The target is the flagellar protein FliT from Azonexus sp.

Target sequence: MSALLDRYRALAQLSDRLAESARAQDWPAILETHEQRQRLIAAIGTPDLATLPAAERSAVRDMLLAMRDSDATVRNELQEWREQIGQLLHGIAPEKADGTA

Starting nanobody, numbered sequentially along the chain: QVQLVESGGGSVQAGGSLRLSCAASGTTSRIIIMGWFRQAPGKEREGVAALLRAFEIPYYADSVKGRFTVSLDNAKNTVYLQMNSLKPEDTALYYCAAILLSGETKGGIRRFNYWGQGTQVTVSA

A model of the two together, with the target as the first chain:
């Protein structure tokens, strides 16, 4: 198994954890996992996957497809948070430090 | 717990610009969202802008879109509000606010639970 395949496997695991953290609304885990994933993406860069054996290319493809599904989960959770932020800014008064109930 | 200190307020003529700063200190790693609110005399406090810290995603009230920009310097734990094309109706006391992670944030954003003292912005015609 190549070092490149191991890096993509680690990336897919981070993407799964990010989606899990987003569903659980675990913001410390979201923050940490997002930063780790961004660093690994940068370290992988843009490699030529054609240099991998066909089985390893297929495994990377499957991992990338699974990451796409995890990313969709994260985007959905972020959209819901954006809507809640909009409500806090526009139409539902937040509780104020001045004691407003 | 965090402390929020605003600065950069002042007086400017309509059409001018100001940049507000909000320096955060304390347990700043727990901050999820930083935001700006304002309150004009005799009016209710209203939201102006907010920033989701993890991805630096901004959100704006319709009344300020295109004129105001919120940004973050994570190294300094400071959020900024760049205010351009200022109008007399932007005159208000501007507050920095934050939402910190707690068990109460599970299932949704509930409220801004930390507030600064405010900095005055006055825009003359």
């Amino acid at each position: 198994m190549s070092a490149l395949l191991d890096r993509y496997r680690a990336l897919a695991q981070l993407s799964d954890r990010l989606a899990e953290s987003a569903r659980a609304q675990d913001w410390p885990a979201i923050l940490e996992t997002h930063e780790q994933r961004q660093r690994l993406i940068a370290a992988i860069g843009t490699p030529d996957l054609a240099t991998l054996p066909a089985a390893e290319r297929s495994a990377v493809r499957d991992m990338l497809l699974a990451m796409r599904d995890s990313d969709a989960t994260v985007r959905n959770e972020l959209q819901e948070w954006r809507e809640q932020i909009g409500q806090l800014l526009h139409g539902i008064a937040p509780e104020k430090a001045d004691g407003t109930a | 717990q965090v402390q929020l200190v605003e600065s950069g307020g002042g007086s400017v003529q309509a059409g001018g610009s100001l940049r507000l700063s909000c320096a955060a200190s304390g347990t700043t790693s727990r901050i999820i969202i930083m935001g700006w609110f304002r309150q004009a005399p005799g009016k209710e406090r209203e939201g102006v802008a907010a920033l989701l810290r993890a991805f630096e995603i901004p959100y704006y009230a319709d009344s300020v879109k295109g004129r105001f920009t919120v940004s973050l310097d994570n190294a300094k734990n400071t959020v900024y509000l760049q205010m351009n094309s200022l109008k007399p109706e932007d005159t208000a006391l501007y507050y920095c606010a934050a939402i910190l992670l707690s068990g109460e944030t599970k299932g949704g954003i509930r409220r801004f639970n930390y507030w600064g003292q405010g900095t005055q912005v006055t825009v003359s015609a």

Every structure and outcome here is a computed view of the interface, not a laboratory result.

Variant p.Ala54Met + p.Ile99Arg + p.Arg110Tyr is predicted to be affinity-lowering. In the starting binder, CDR2's Ala54 rests against FliT's Leu31, while CDR3's Ile99 and Arg110 graze FliT's Leu88. The variant cannot be placed reliably, so its contacts are unknown. Methionine may crowd the helix, or arginine may bring charge to a greasy spot. The starting design remains the parent sequence, the best so far, on which the next variant is built.

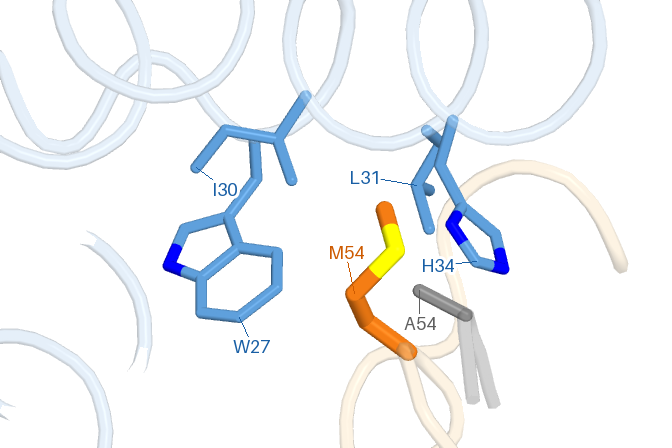
The p.Ala54Met swap near FliT's Trp27, Ile30, Leu31 and His34, with the old side chain gray, the new one orange and target residues blue. Here and below, any dashes link polar atoms that lie close in one sampled model; the text follows the consensus of the predictions, so the two can differ.

Here's the deal with p.Pro58Thr + p.Gly108Pro + p.Ile109Leu: it is predicted to bind the target better. CDR2's Pro58 has no lasting contact, whereas Thr58 makes a backbone hydrogen bond to FliT's Arg82. In CDR3, residue 109 trades FliT's Leu88 for the broad ring of Trp27, a natural partner for leucine. Pro108 brushes the target's Gln25 and Gln84 just as glycine does, but may stiffen the loop. Any of the three could contribute, and all enter the parent sequence.

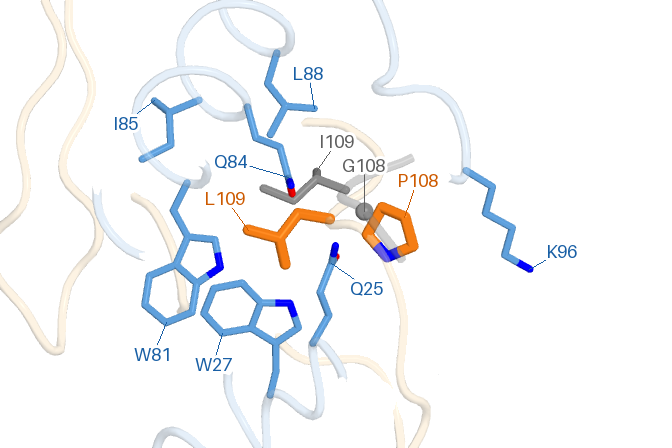
The p.Ile109Leu and p.Gly108Pro swaps with FliT's Gln25, Trp27, Trp81, Gln84 and Leu88.

With p.Arg53Pro + p.Ser102Thr + p.Gly103Glu, the modelled binder appears to hold the target more tightly. CDR2's residue 53 stays off the target. In CDR3, Thr102 picks up a faint contact with FliT's Pro28, and residue 103 keeps one. Elsewhere, the binder's Arg30 gains a salt bridge with FliT's Glu35, although its Tyr59 leaves FliT's Arg82 and its Phe112 leaves Leu89. The benefit may be indirect, through loop shape. All three swaps are carried forward.

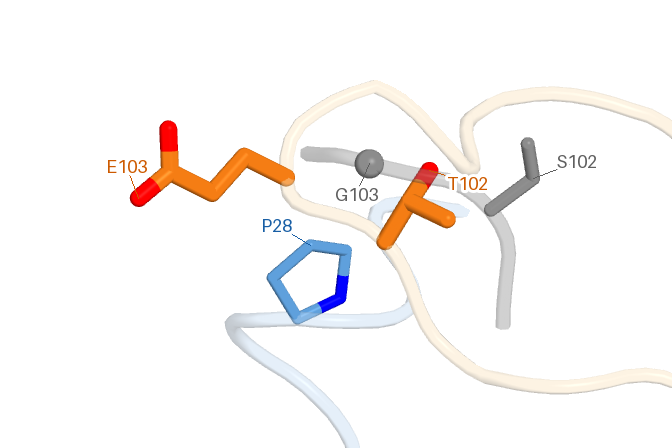
The p.Gly103Glu and p.Ser102Thr swaps beside FliT's Pro28.

Variant p.Phe55Ser + p.Thr102Asp is predicted to be affinity-preserving. CDR2's Phe55 nestles among FliT's Ile30, His34, Leu78 and Trp81, whereas little Ser55 only skims Val74, Arg75 and Leu78. Asp102 loses touch with the target. The binder resettles, giving up its Arg30 salt bridge among other contacts, while its Ile32, Leu52 and Ala54 settle against FliT's Leu31, Leu78 and His34, respectively. That repacking may compensate for the missing ring. The parent sequence is unchanged.

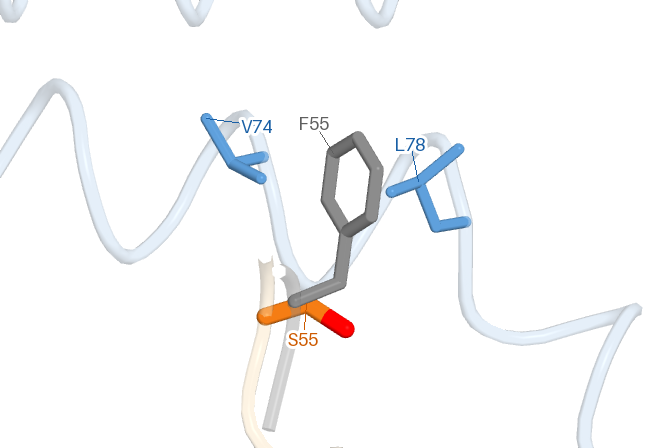
The p.Phe55Ser swap near FliT's Val74 and Leu78, with the old binder laid onto the new pose.

As for p.Leu101Tyr + p.Gly107Ser + p.Leu109Met, it is expected to bind the target worse. These CDR3 residues keep their partners: 101 lies against FliT's Trp27, Pro28 and Leu31, and 109 against Trp27. Ser107 still hydrogen-bonds to FliT's Gln25, though no longer backbone to backbone. However, the binder's Thr105 releases Trp27, its Lys106 takes over the backbone bond there, and its Arg30 salt bridge disappears. The loop seems to fit less well in this arrangement, and the swaps are dropped.

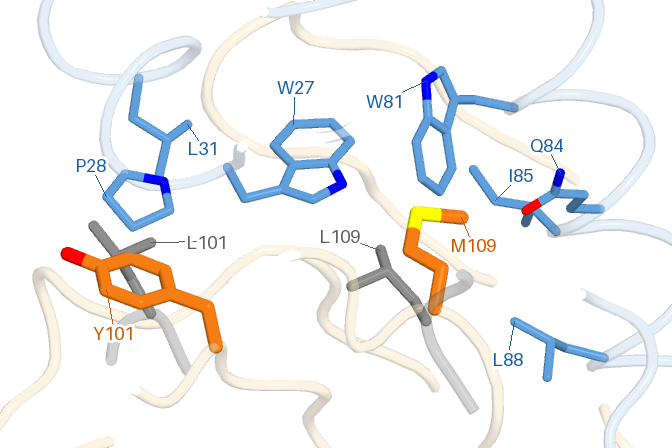
The p.Leu101Tyr and p.Leu109Met swaps with FliT's Trp27, Pro28, Leu31 and Trp81.

With p.Phe55Asp + p.Ile57Leu + p.Gly107Asn, the binder is predicted to hold the target far less tightly. In the parent sequence, Phe55 and Ile57 jointly cover FliT's Leu78 and Trp81, Ile57 also reaches Arg82 and Ile85, and Gly107 bonds to the backbone of FliT's Gln25. No dependable complex emerges for the variant. Burying aspartate's charge could be costlier than burying neutral serine, but the other swaps may matter too. None is kept.

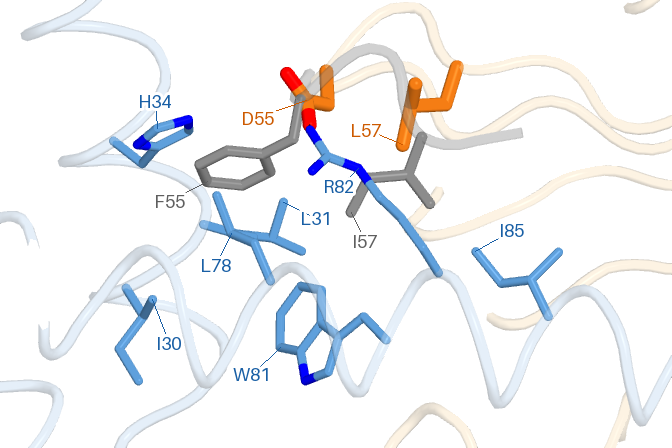
The p.Phe55Asp and p.Ile57Leu swaps among FliT's Ile30, His34, Leu78, Trp81 and Ile85.

Variant p.Phe55Arg + p.Ile99His + p.Phe112Arg is predicted to be strongly affinity-lowering. It replaces three hydrophobic contacts: the binder's Phe55 in its pocket, Ile99 on FliT's Leu88, and Phe112 on FliT's Ile92. Its position on the target is too uncertain to read. Charged and polar groups probably shed water here without finding partners in return. The parent sequence stands.

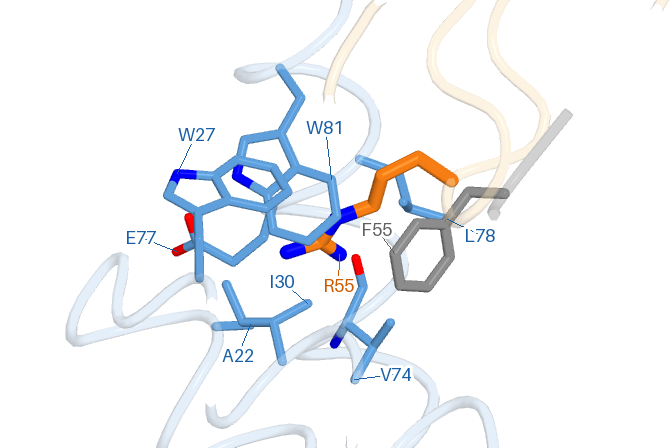
The p.Phe55Arg swap near FliT's Trp27, Ile30, Glu77, Leu78 and Trp81, with the variant laid onto the earlier design's pose.

The story with p.Ile57Tyr + p.Arg110Gln is that it is predicted to bind worse. The binder's Ile57 spans FliT's Leu78, Trp81, Arg82 and Ile85, but Tyr57 retains only Leu78. Gln110 skims FliT's Leu88 just as arginine does. The binder's Tyr59 and Phe112 regain FliT's Arg82 and Leu89, apparently without making up the loss. A compact, branched side chain seems to fit this helix face better than a long ring. Neither swap is kept.

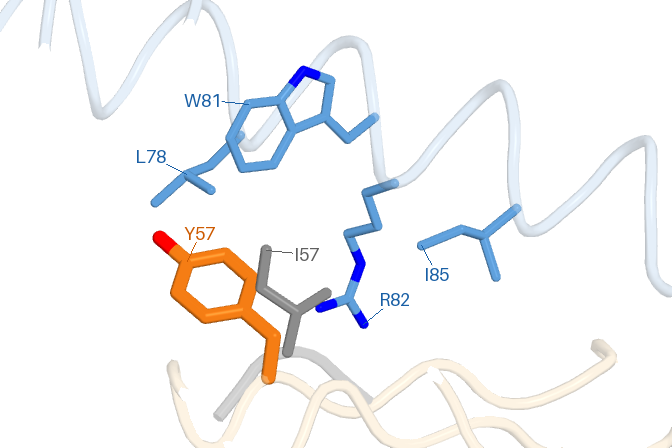
The p.Ile57Tyr swap against FliT's Leu78, Trp81, Arg82 and Ile85.

With p.Phe55Tyr + p.Leu109Phe + p.Arg110Trp, modelled binding appears much weaker. All three side chains grow, at the binder's Phe55 pocket contact, its Leu109 contact with FliT's Trp27, and its slight Arg110 contact with FliT's Leu88. No trustworthy placement results. Tyrosine's hydroxyl may lack room or a partner, or the two new rings may crowd CDR3. The variant is set aside.

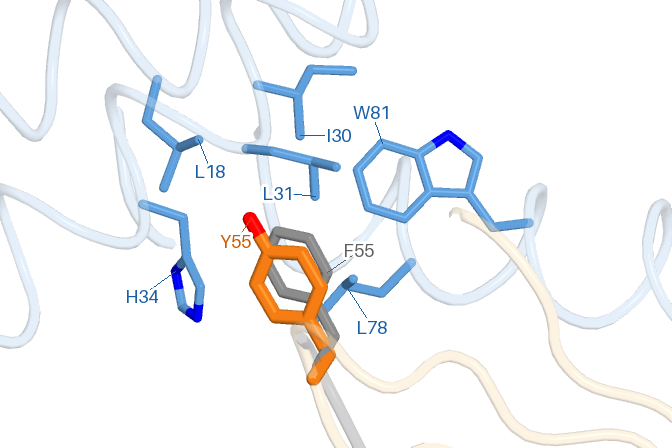
The p.Phe55Tyr swap near FliT's Leu18, Ile30, His34, Leu78 and Trp81, with the variant laid onto the earlier design's pose.

Variant p.Ile33Val + p.Met34Val is predicted to be affinity-enhancing. In CDR1, Ile33 presses on FliT's Ile85, while the shorter Val33 only brushes Ile85 and Leu88. The binder's residue 34 stays off the target either way, and its Pro108 now sits firmly against FliT's Gln25. The contacts explain little, though smaller hydrophobic residues might let the neighboring loops settle better. Both swaps join the parent sequence.

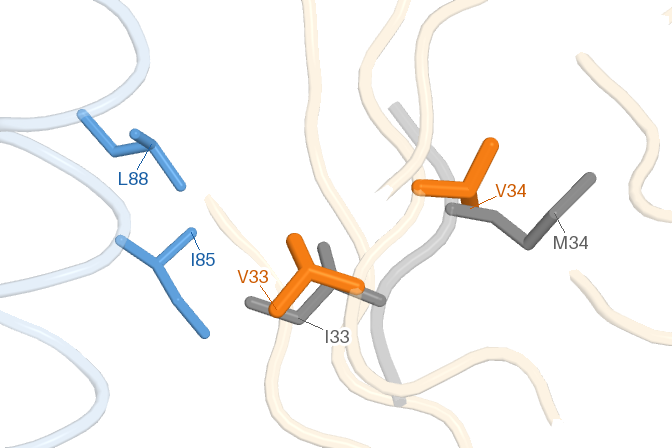
The p.Ile33Val and p.Met34Val swaps, with FliT's Ile85 and Leu88.

Here's how p.Val33Asn + p.Gly107Leu fares: it is expected to bind far worse. Asn33 moves against FliT's Trp81, and Leu107 leans on FliT's Gln25 without glycine's backbone hydrogen bond. The binder shifts, so that its Leu52 and Ile57 lose FliT's Ile85 and its Phe55 loses Trp81. A polar amide may sit badly in this hydrophobic center, and residue 107 may need glycine's backbone freedom. Both swaps are discarded.

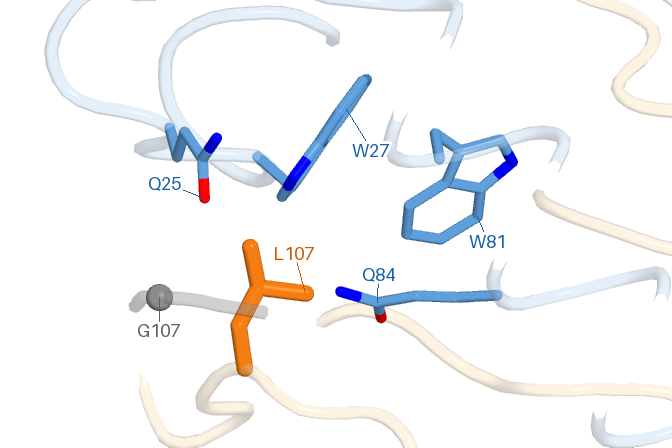
The p.Gly107Leu swap with FliT's Gln25, Trp27, Trp81 and Gln84.

With p.Ala54His + p.Thr58Tyr + p.Glu103Trp, the binder is predicted to hold the target less tightly. Its residues 54 and 58 keep their backbone hydrogen bonds to FliT's His34 and Arg82, and His54 even adds contact with FliT's Leu31. Trp103 loses glutamate's slight contact with FliT's Pro28. These small differences do not clearly explain the decline. The parent sequence stays.

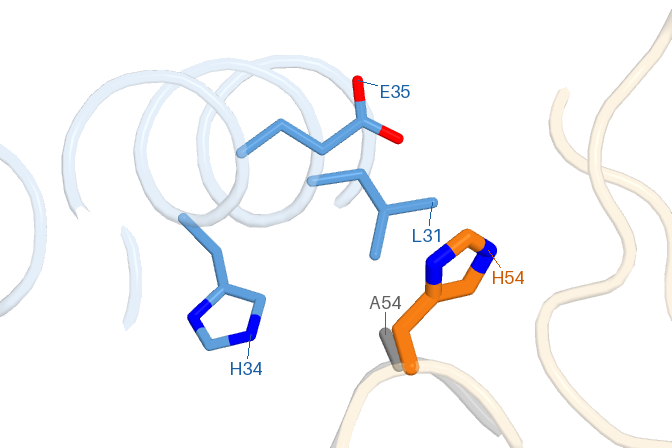
The p.Ala54His swap beside FliT's Leu31, His34 and Glu35.

Variant p.Leu52Phe + p.Tyr59Ile + p.Leu109Ala is predicted to lower affinity sharply. CDR2's Leu52 bridges FliT's Trp27, Trp81 and Ile85, but Phe52 meets only Trp81. Residue 59 slides from FliT's Gly86, Leu89 and His90 to Arg82, Ile85 and Leu89. Ala109 loses both the contact with FliT's Trp27 and a backbone bond to Gln84. The binder moves, and its Arg30 salt bridge breaks. The two leucines probably supply a shape that these replacements cannot match. Nothing is carried forward.

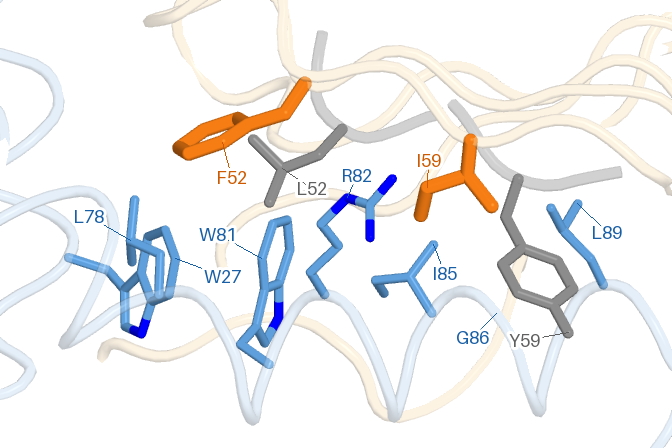
The p.Tyr59Ile and p.Leu52Phe swaps with FliT's Trp27, Trp81, Arg82, Ile85 and Leu89.

As for p.Ile32Tyr + p.Pro108Ser + p.Phe112Val, it is predicted to bind much worse. In the parent sequence, Ile32 meets FliT's Trp27, Pro108 meets Gln25, and Phe112 covers Leu88 and Ile92. The variant finds no convincing position on FliT. Tyrosine may crowd the tryptophan, serine may loosen CDR3, and valine may be too short to replace the ring. These swaps are left behind.

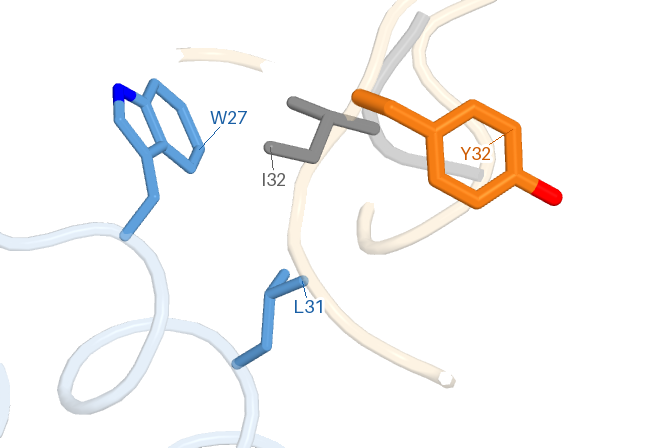
The p.Ile32Tyr swap near FliT's Trp27 and Leu31, with the variant laid onto the earlier design's pose.

With p.Phe55Trp + p.Thr102Val, the modelled binder appears to grip far less tightly. Trp55 touches the same FliT residues as phenylalanine, and Val102 grazes FliT's Pro28 as threonine does. The visible loss is nearby, where the binder's Ile57 parts from FliT's Trp81 and Ile85. The larger ring plausibly props CDR2 away from the helix, though the swap at 102 cannot be ruled out. The parent sequence is retained.

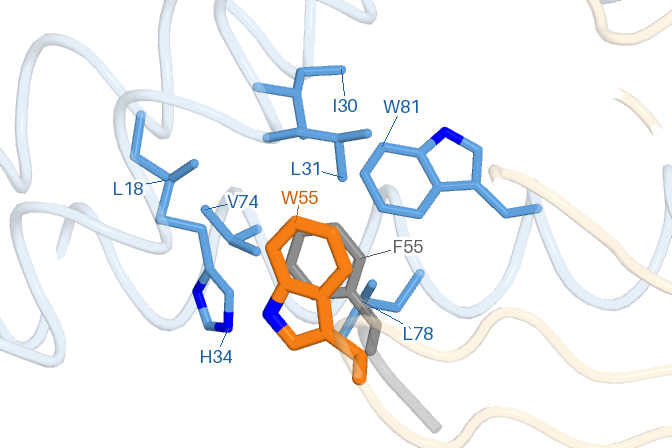
The p.Phe55Trp swap among FliT's Ile30, His34, Val74, Leu78 and Trp81.

Variant p.Phe55Trp + p.Leu101Tyr + p.Pro108Tyr is predicted to be strongly affinity-lowering. Here Trp55 exchanges FliT's Trp81 for Leu31. Tyr101 keeps FliT's Pro28 but loses Trp27 and Leu31, and Tyr108 leaves FliT's Gln25 for Pro94. The binder is displaced, losing its Arg30 salt bridge and the contact of its Leu52 with FliT's Trp81. Added bulk seems to pry the loops from the target's tryptophans, and the swaps are not adopted.

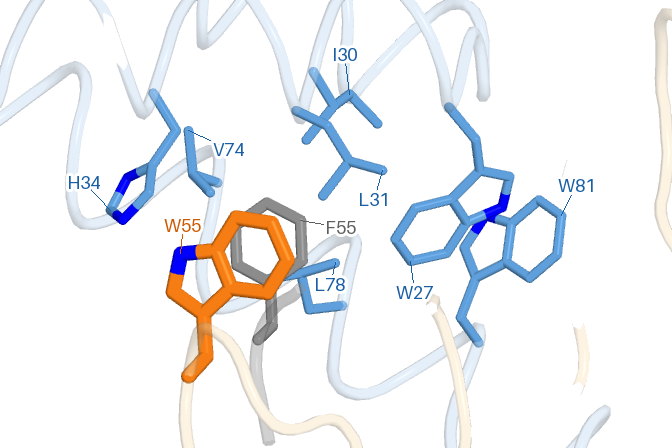
The p.Phe55Trp swap with FliT's Trp27, Ile30, Leu31, His34, Leu78 and Trp81.

The deal with p.Ile32Arg + p.Tyr59His + p.Pro108Ser is that it is expected to bind far worse. Arg32 reaches FliT's Trp81 as well as Trp27, but His59 keeps only FliT's Gly86, giving up Leu89 and His90. Ser108 leaves FliT's Gln25 and merely skims Gln84. As the binder repositions, its Arg30 loses FliT's Leu31 and Glu35, and its Ile57 loses Trp81. These more polar residues probably cover the surface less well. The parent sequence holds.

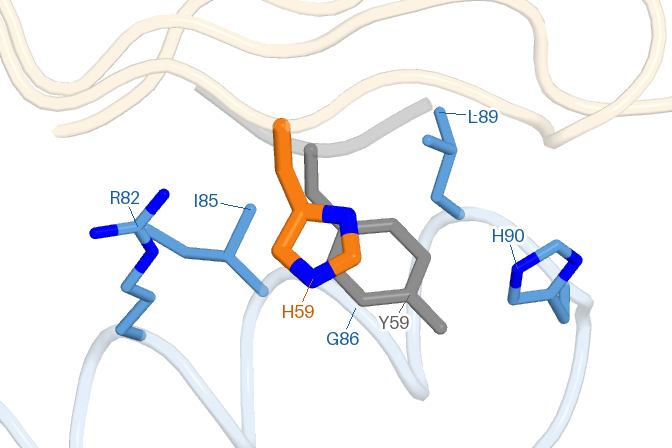
The p.Tyr59His swap along FliT's Arg82, Ile85, Gly86, Leu89 and His90.

With p.Ile32His + p.Leu52Thr + p.Thr105Trp, the binder is predicted to hold the target much less tightly. His32 keeps FliT's Trp27 and adds a hydrogen bond to Trp81, but Thr52 loses FliT's Trp27 and Ile85. CDR3's Trp105 lies against FliT's Trp27 without threonine's backbone bond. The binder's Arg30 salt bridge also goes, as does the contact of its Ile57 with FliT's Ile85. The new contacts apparently cannot repay these losses, and the variant is dropped.

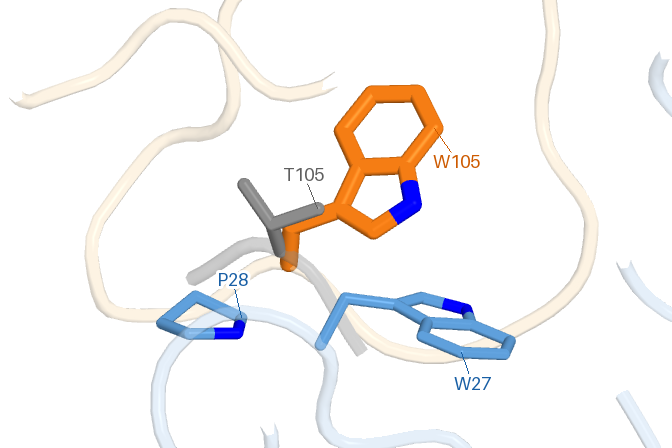
The p.Thr105Trp swap beside FliT's Trp27 and Pro28.

The best design overall is therefore p.Ile33Val + p.Met34Val + p.Arg53Pro + p.Pro58Thr + p.Ser102Thr + p.Gly103Glu + p.Gly108Pro + p.Ile109Leu. It is predicted to bind far better than the starting nanobody, with moderate confidence in the modelled interface.

Final sequence: QVQLVESGGGSVQAGGSLRLSCAASGTTSRIIVVGWFRQAPGKEREGVAALLPAFEITYYADSVKGRFTVSLDNAKNTVYLQMNSLKPEDTALYYCAAILLTEETKGPLRRFNYWGQGTQVTVSA

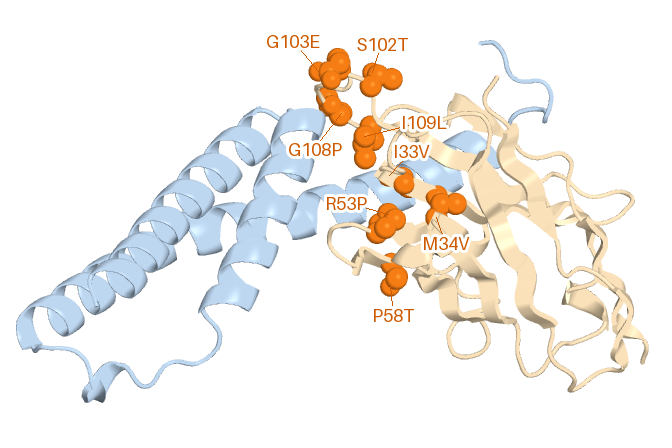
The whole final complex, with FliT pale blue, the binder pale orange and side chains that differ from the start shown as orange spheres.

The predictions favor close-fitting hydrophobic side chains on FliT's largely helical face. The binder's Ile32, Leu52, Leu101 and Leu109 surround the target's Trp27, while Leu52 and Ile57 cover its Trp81 and Ile85. Phenylalanine suits binder position 55, although a serine variant holds level by repacking. Farther along, the binder's Phe37, Ala50, Tyr59, Ile99, Phe112 and Trp115 cover FliT's Leu88, Leu89 and Ile92.

Around this core, the predictions favor salt bridges from the binder's Arg30 and Lys106 to FliT's Glu35 and Asp26. They also favor backbone hydrogen bonds from its Ala54, Thr58, Thr105, Gly107 and Leu109 to FliT's His34, Arg82, Trp27, Gln25 and Gln84, respectively. Glycine at binder position 107, proline at 108 and valines at 33 and 34 may help shape the loops.

Variants with charge or a larger ring at binder position 55, polar residues at 32, 33 or 52, or added bulk at 52, 57, 101 or 107 all fare worse in the predictions. Because the swaps come in groups, these preferences are inferences about fit, with no single swap proven responsible.